# Mutating a nanobody against small ribosomal subunit protein bS6

The target was small ribosomal subunit protein bS6 from an Omnitrophica bacterium.

Target sequence: MKKYEAMFIVKPDMGKDELKKTEDSIGETITKNKGKVEKCEQWGRRRLAYPIKRYMDGEYYLYEFEIEPGSISSITSSYKLNENILRVLVIAREG

Starting nanobody, numbered sequentially rather than by an antibody scheme: QVQLVESGGGSVQPGGSLRLSCVVSGYTSSLVFIGWFRQVPGKGLEWVSGIDLEVGLTYYADSVKGRFTISQDNAKNTVYLQMNSLKPEDTAMYYCAATDNQIVSVEGLDYWGKGTQVTVSS

Structure prediction before any mutation:
Amino acid sequence: MKKYEAMFIVKPDMGKDELKKTEDSIGETITKNKGKVEKCEQWGRRRLAYPIKRYMDGEYYLYEFEIEPGSISSITSSYKLNENILRVLVIAREG
Amino acid sequence: QVQLVESGGGSVQPGGSLRLSCVVSGYTSSLVFIGWFRQVPGKGLEWVSGIDLEVGLTYYADSVKGRFTISQDNAKNTVYLQMNSLKPEDTAMYYCAATDNQIVSVEGLDYWGKGTQVTVSS
């Protein structure tokens, strides 16, 4: 187990139910890969320097979690399939 | 085809400063993240710093936080790593790396430079 942080940028135009499902999916992807979410922090809506999938802004979420390093490729592969997730950047942390 | 070229390495005394450059060529505006990594011979790669080119967020490993500053100059297609208060343990080959993937971890970057040597010694 190693500590990570990840900044997620999700679509800004989701309704409450779809946003909730997206947040749940982010956390479930981590736990299905034997990880543990330690913190989720909403940073709010922010403008992008360049459009992603025609969106000019996005909703930012910071996740702190623990997971086996070998599972990082699995969770990033899963996130690539979620159309509501515009960007994920995963950074390893010192523990 | 994206190419990354590092420069600015050299030898300095402890407490000194160096500025590394990573010049990007062959790029048409698709890169999303550039990071710096370092390697001591016989050791694995250590992530040092990175910049999210689309939103401007900067990231630092704890070992360099407060001493190193990453920045970009879009007019020159260049990312810089300003290294201050250098220590002997900062001695390493420094590489820049980048990706055009929106879903990424620093452990899986796609494009790599050849490196520039930094040596900190008396």

All structures were modelled, and their effects on binding were computed rather than measured.

## Tyr59Met/Val104Phe

Introducing Tyr59Met/Val104Phe left the predicted affinity about unchanged. In CDR2, Met59 covered target Leu89 and Ile91 as tyrosine had. In CDR3, Phe104 kept the backbone hydrogen bonds to target strand residues Val88 and Val90 and added contact with Leu89. Elsewhere, binder Gln102 gained a hydrogen bond, Glu107 lost one, and Glu46 came near the like-charged target Glu94. The starting design remained the incumbent.

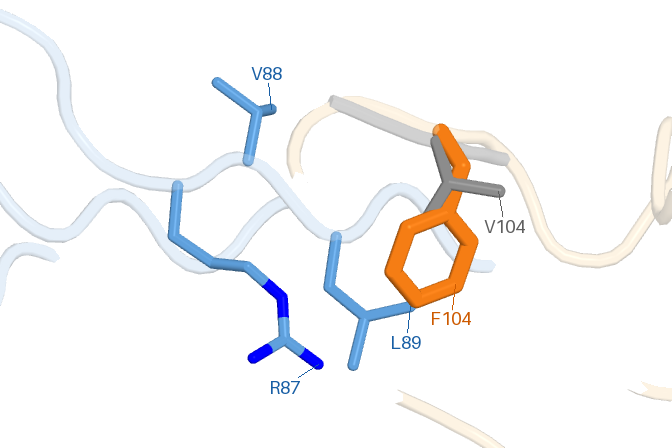
Val104Phe beside target Arg87, Val88 and Leu89, with the old side chain gray, the new one orange and target residues blue. Dashes in these pictures mark polar contacts in a single prediction; some don't hold up in repeat predictions, and the text doesn't count them.

## Phe33Leu

With Phe33Leu, the complex was predicted to be weaker. The CDR1 phenylalanine had rested against target Leu89, and the mutant could not be placed reliably. Since leucine is also hydrophobic, ring size or shape probably mattered. Phe33 stayed.

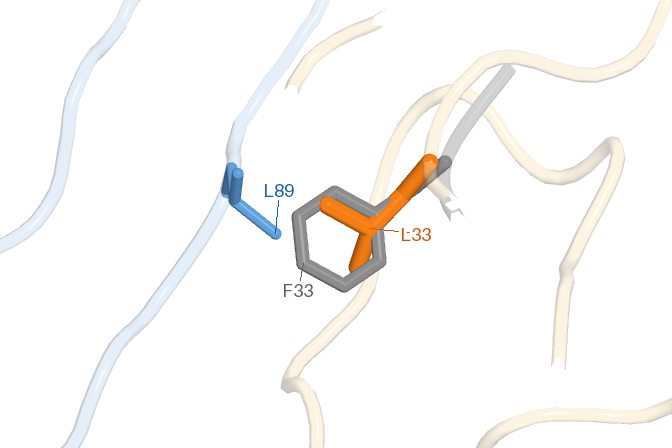
Phe33Leu next to target Leu89.

## Ser105Val/Glu107Asp

The Ser105Val/Glu107Asp mutant was modelled as roughly equivalent to the incumbent. CDR3 position 105 shifted its contact from target Val90 to Ile72, on a helix. The shorter Asp107 lost the hydrogen bond to target Tyr4 and only grazed Ala92. A gain may have offset a loss, or both mutations may have been neutral. Neither was retained.

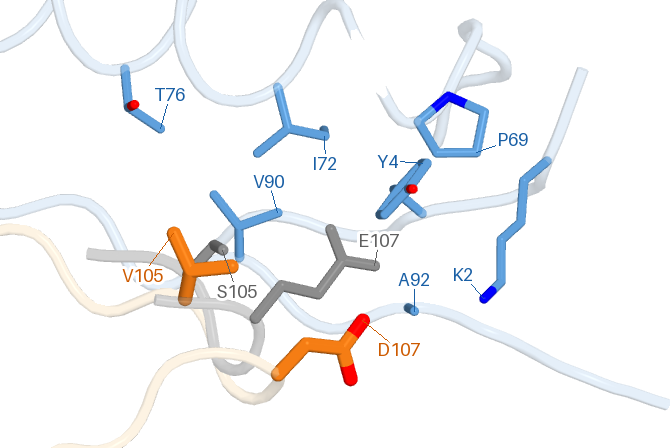
Ser105Val/Glu107Asp among target Lys2, Tyr4, Ile72, Val90 and Ala92.

## Val55Thr

Applied to the starting design, Val55Thr was predicted to be neutral. The CDR2 valine had touched target Leu48 and Tyr60, whereas threonine, similar in shape but more polar, kept only Tyr60. That loss apparently cost little, and the incumbent stood.

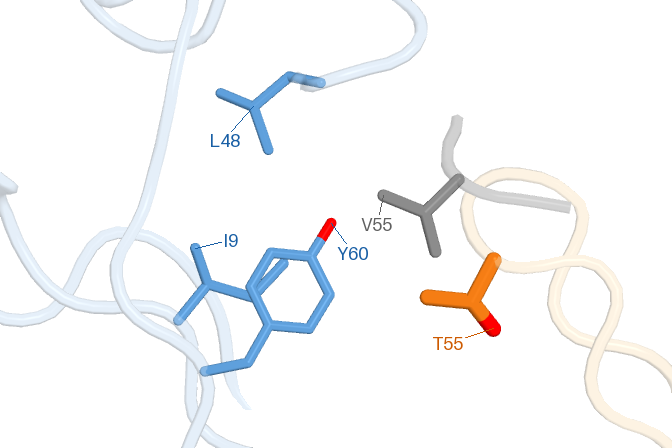
Val55Thr with target Ile9, Leu48 and Tyr60.

## Asp52Met

Asp52Met was also binding-neutral in the prediction. CDR2 gave up a salt bridge to target Arg87, but methionine lay against both Arg87 and Leu89. Binder Glu54, Val55 and Leu57 gained contacts while CDR3 lost some. Nonpolar contact seemed able to compensate for the charge pair. Asp52 was kept.

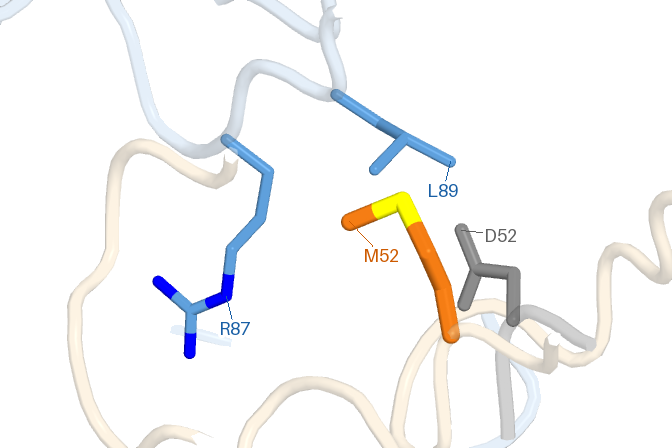
Asp52Met beside target Arg87 and Leu89.

## Tyr59Trp/Ile103Asp

The Tyr59Trp/Ile103Asp mutant was expected to bind less strongly than the incumbent, and it had no dependable binding mode. In CDR3, Ile103 had nestled between target helix residues Thr76, Tyr79 and Lys80 and strand residues Arg87 and Val88. Burying a carboxylate there could be costly despite the basic neighbours, though the bulkier Trp59 might also have fitted poorly. Both were discarded.

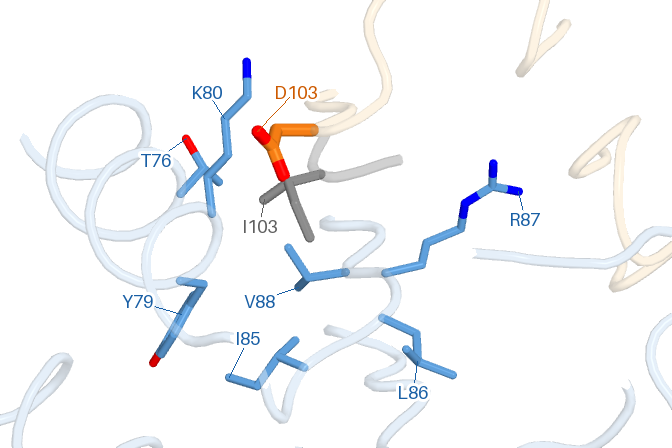
Ile103Asp amid target Thr76, Tyr79, Lys80, Arg87 and Val88.

## Phe33Lys/Tyr59Ser/Ser105Arg

Introducing Phe33Lys/Tyr59Ser/Ser105Arg decreased the predicted affinity. The original residues had touched target Leu89, Ile91 and Val90, and the mutant's position was uncertain. Removing two rings and adding two charges plausibly mismatched this hydrophobic strand, but no single mutation could be blamed. The incumbent was unchanged.

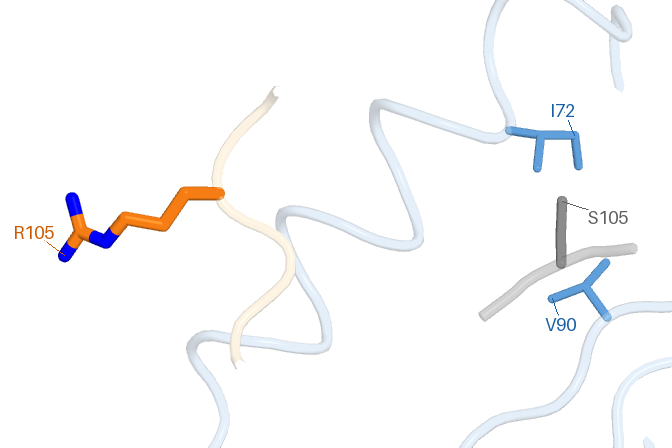
Ser105Arg near target Ile72 and Val90, with the mutant overlaid on the earlier design's pose.

## Tyr59Ala

When Tyr59Ala was introduced alone, the computed complex was weaker and its geometry unresolved. Alanine is probably too short to cover target Leu89 and Ile91. With methionine tolerated earlier, this suggested a need for nonpolar bulk more than for a ring. Tyr59 stayed.

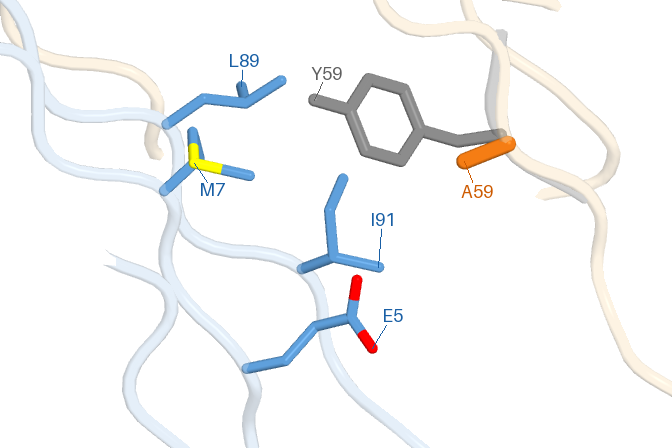
Tyr59Ala near target Leu89 and Ile91, superimposed on the earlier design's pose.

## Leu53Arg/Val55Ala/Val104Lys

Leu53Arg/Val55Ala/Val104Lys was predicted to be a weaker binder than the incumbent, with no trustworthy model of the complex. Leu53 in CDR2 had only brushed target Ala49, Val55 had met target Leu48 and Tyr60, and Val104 had paired with the target strand. Shrinking position 55 or putting a charge near target Leu89 could each have hurt. None was carried forward.

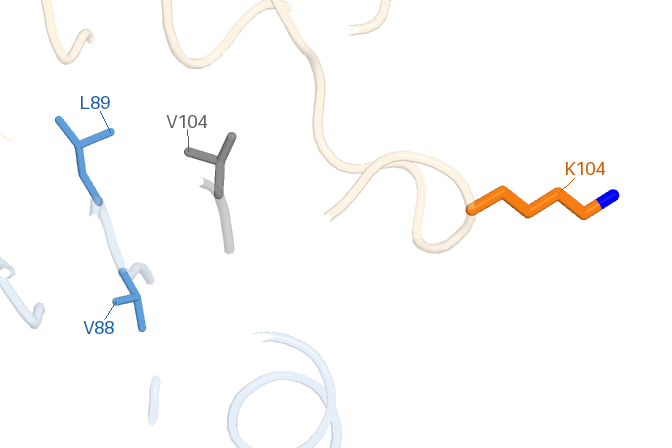
Val104Lys by target Val88 and Leu89, with the mutant placed in the earlier design's pose.

## Asn101Asp/Ser105Val

Asn101Asp/Ser105Val was predicted to be beneficial for binding. Asn101 in CDR3 had lacked a consistent partner, while aspartate formed a salt bridge with target Lys80. Val105 again moved from target Val90 to Ile72, and binder Glu107 lost its hydrogen bond to target Tyr4. The salt bridge was an attractive explanation, but Asn101Asp was never tested alone. This mutant became the incumbent.

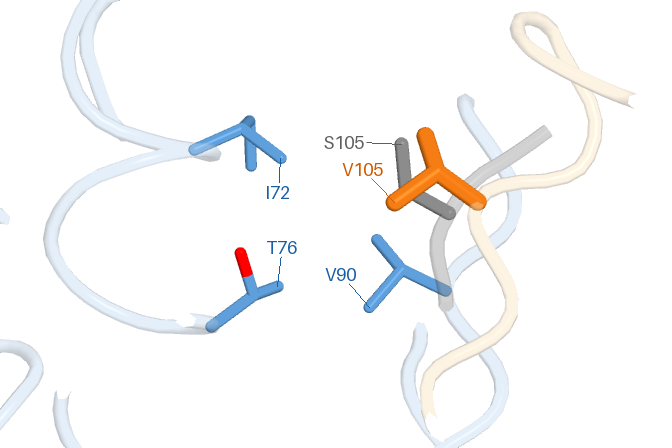
Ser105Val with target Ile72, Thr76 and Val90.

## Asp52Asn/Leu57Val/Glu107Arg

In the prediction, Asp52Asn/Leu57Val/Glu107Arg severely hindered binding. In the incumbent, Asp52 and Glu107 formed salt bridges with target Arg87 and Lys2, and CDR2 Leu57 leaned on target Trp43. The mutant could not be positioned with certainty. Neutralizing one acid, reversing another and shortening the leucine probably disturbed several anchors at once. It was dropped.

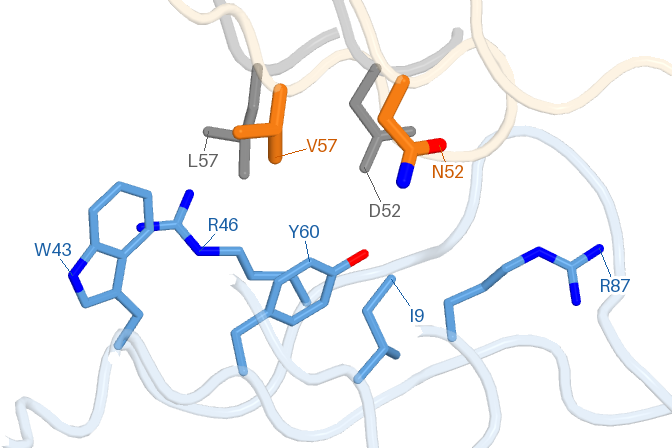
Leu57Val and Asp52Asn near target Trp43, Tyr60 and Arg87.

## Val55Thr

On the Asn101Asp/Ser105Val background, the Val55Thr mutant was predicted to bind much more strongly than the incumbent. Here valine had touched only target Tyr60, and threonine reached Ile9 as well. Binder Glu54 gained a backbone hydrogen bond with target Tyr50 while losing nonpolar contact with Arg87, and binder Gln102 gained a hydrogen bond to Arg87.

The same mutation had been neutral earlier, so its benefit seemed to depend on context, perhaps on how CDR2 settled against the target loop. The contacts did not fully explain the size of the gain. This mutant became the incumbent.

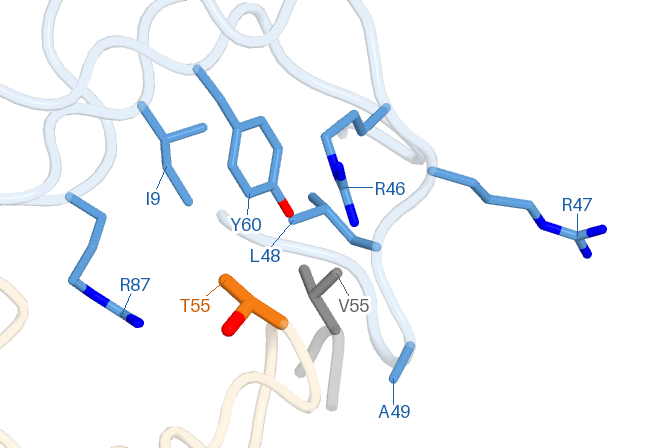
Val55Thr surrounded by target Ile9, Leu48, Ala49, Tyr60 and Arg87.

## Phe33Tyr/Val105Thr/Glu107Asp

Introducing Phe33Tyr/Val105Thr/Glu107Asp greatly decreased the predicted affinity. Tyr33 preserved the contact with target Leu89, but Thr105 left target Ile72 for Val90, and Asp107 no longer bridged to target Lys2. Binder Lys65 also approached the like-charged target Arg93. The CDR3 changes looked the likelier cause, although they were not isolated. The incumbent stood.

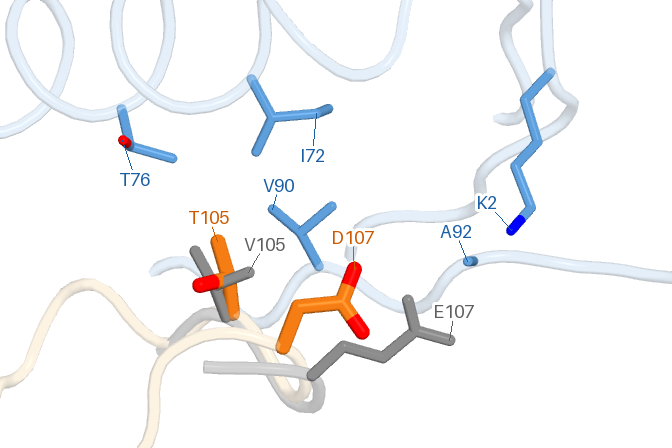
Val105Thr and Glu107Asp with target Lys2, Ile72, Val90 and Ala92.

## Phe33Tyr/Glu54Asp/Gly108Asp

With Phe33Tyr/Glu54Asp/Gly108Asp, the modelled complex was tighter. Tyr33 still met target Leu89. In CDR2, Asp54 kept the salt bridge to target Arg87, the contact with Ile52 and the backbone bonds to Ala49 and Tyr50, and now also nestled against Tyr50. CDR3 position 108 had no lasting contact before or after.

Elsewhere, binder Leu57 reached target Met7, Ile103 met target Tyr79, and framework Tyr60 hydrogen-bonded to target Arg93. The shorter acid may have drawn the target loop closer, but credit could not be divided. Binder Asp52 lost contact with target Leu89, and Glu107 lost its bridge to target Lys2, suggesting that this bridge was dispensable. All three mutations entered the incumbent.

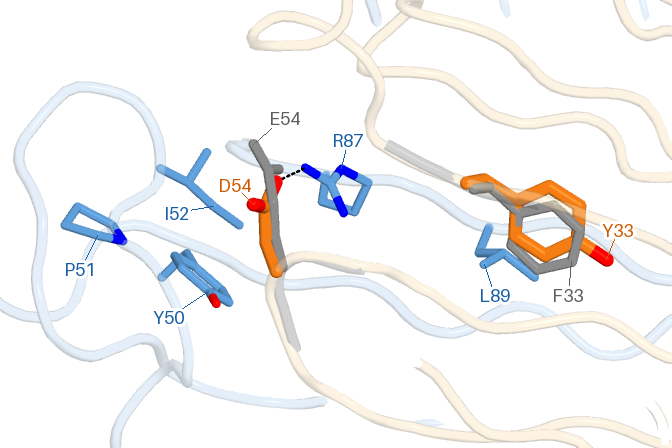
Glu54Asp and Phe33Tyr beside target Tyr50, Ile52, Arg87 and Leu89.

## Asp52Val/Asp54Gly/Val104Phe

Set against the incumbent, Asp52Val/Asp54Gly/Val104Phe was a far weaker predicted binder. Both salt bridges to target Arg87 disappeared. Val52 only skimmed target Arg87 and Leu89, and Gly54 lost the hold on the target's Ala49–Ile52 loop. Binder Thr55, Leu57 and Lys76 also shed contacts. Phe104 retained valine's interactions and had been tolerated before, which pointed to CDR2 as the probable cause. The mutant was discarded.

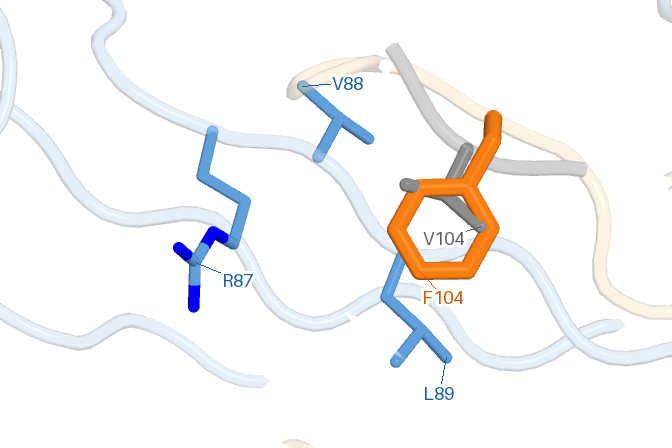
Val104Phe alongside target Arg87, Val88 and Leu89.

## Asp52Ala/Leu57Gly/Val104Ala

Asp52Ala/Leu57Gly/Val104Ala was predicted to be highly detrimental. Ala52 lost the salt bridge to target Arg87, and Gly57 gave up target Met7, Trp43 and Tyr60. Ala104 kept its backbone bonds but no longer reached target Leu89. Strand pairing evidently could not make up for these truncations, and the incumbent was retained.

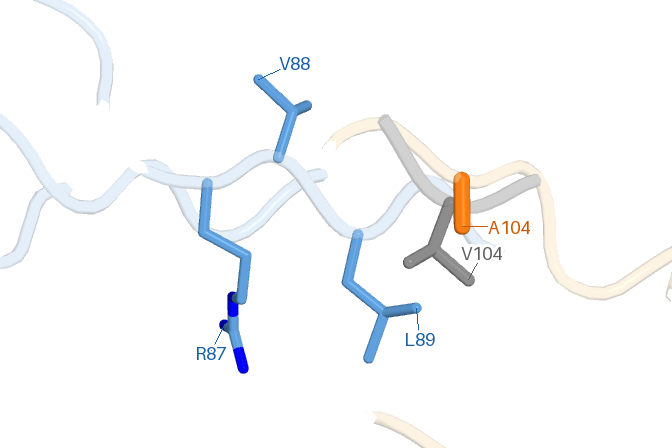
Val104Ala facing target Arg87, Val88 and Leu89.

## Asp52Arg/Leu57Val/Tyr59Lys

Asp52Arg/Leu57Val/Tyr59Lys strongly hindered predicted binding, and no reliable arrangement emerged. Arg52 would presumably repel target Arg87, aspartate's former partner. Val57 would have less reach toward target Met7, Trp43 and Tyr60, and Lys59 would bring charge to target Leu89 and Ile91. Their separate effects were unknown, and none was kept.

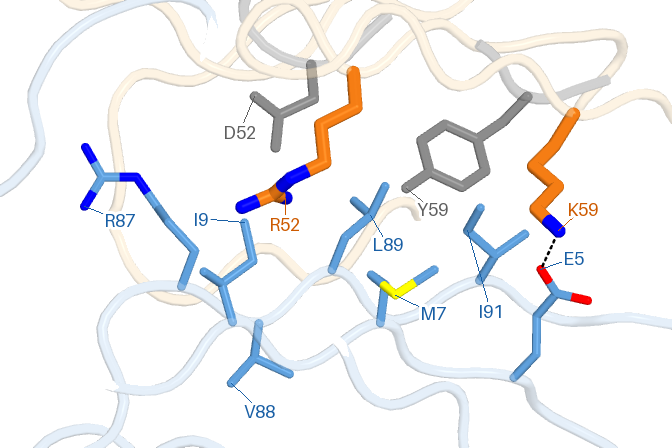
Tyr59Lys and Asp52Arg near target Met7, Arg87, Leu89 and Ile91.

## The final design and what the target wants

The best design carried Phe33Tyr/Glu54Asp/Val55Thr/Asn101Asp/Ser105Val/Gly108Asp. It was predicted to bind far better than the starting nanobody, with a confidently modelled interface.

Final sequence: QVQLVESGGGSVQPGGSLRLSCVVSGYTSSLVYIGWFRQVPGKGLEWVSGIDLDTGLTYYADSVKGRFTISQDNAKNTVYLQMNSLKPEDTAMYYCAATDDQIVVVEDLDYWGKGTQVTVSS

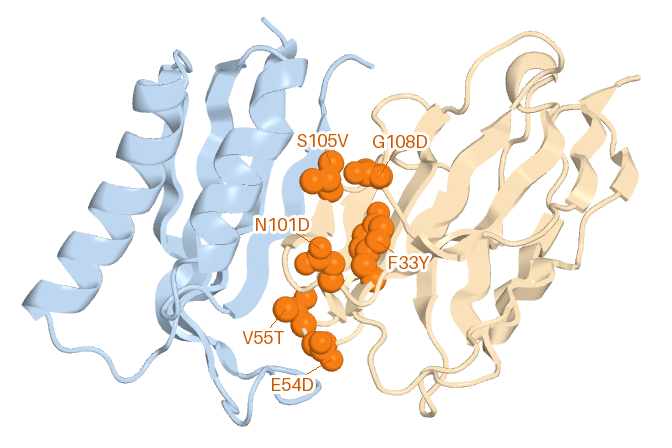
The final complex, with the target pale blue, the binder pale orange and side chains that differ from the start as orange spheres.

The predictions favored a CDR3 that paired with the target strand, using the backbones of Gln102, Val104 and Val106 against target Val88 and Val90. Nonpolar side chains accompanied that pairing: Ile103 between the target helix and strand, and Val105 against target Ile72. Target Leu89 and Ile91 were best covered by an aromatic residue at binder position 33 and a bulky one at 59, supported by framework Trp47. Binder Thr55 and Leu57 covered the patch formed by target Met7, Ile9, Trp43 and Tyr60, though threonine's advantage depended on the background.

The favored designs also set acids against basic target residues: Asp52 and Asp54 at Arg87, and Asp101 at Lys80. Asp54 additionally held the target loop through backbone bonds. Methionine could stand in at binder position 52 in the starting design, apparently by supplying nonpolar contact.

The predictions argued against shrinking binder positions 33 and 59. Less directly, since the mutations came in groups, they disfavored shortening Leu57, placing small or positive residues opposite target Arg87, and putting charges at the hydrophobic contacts of binder positions 33, 59, 103, 104 and 105.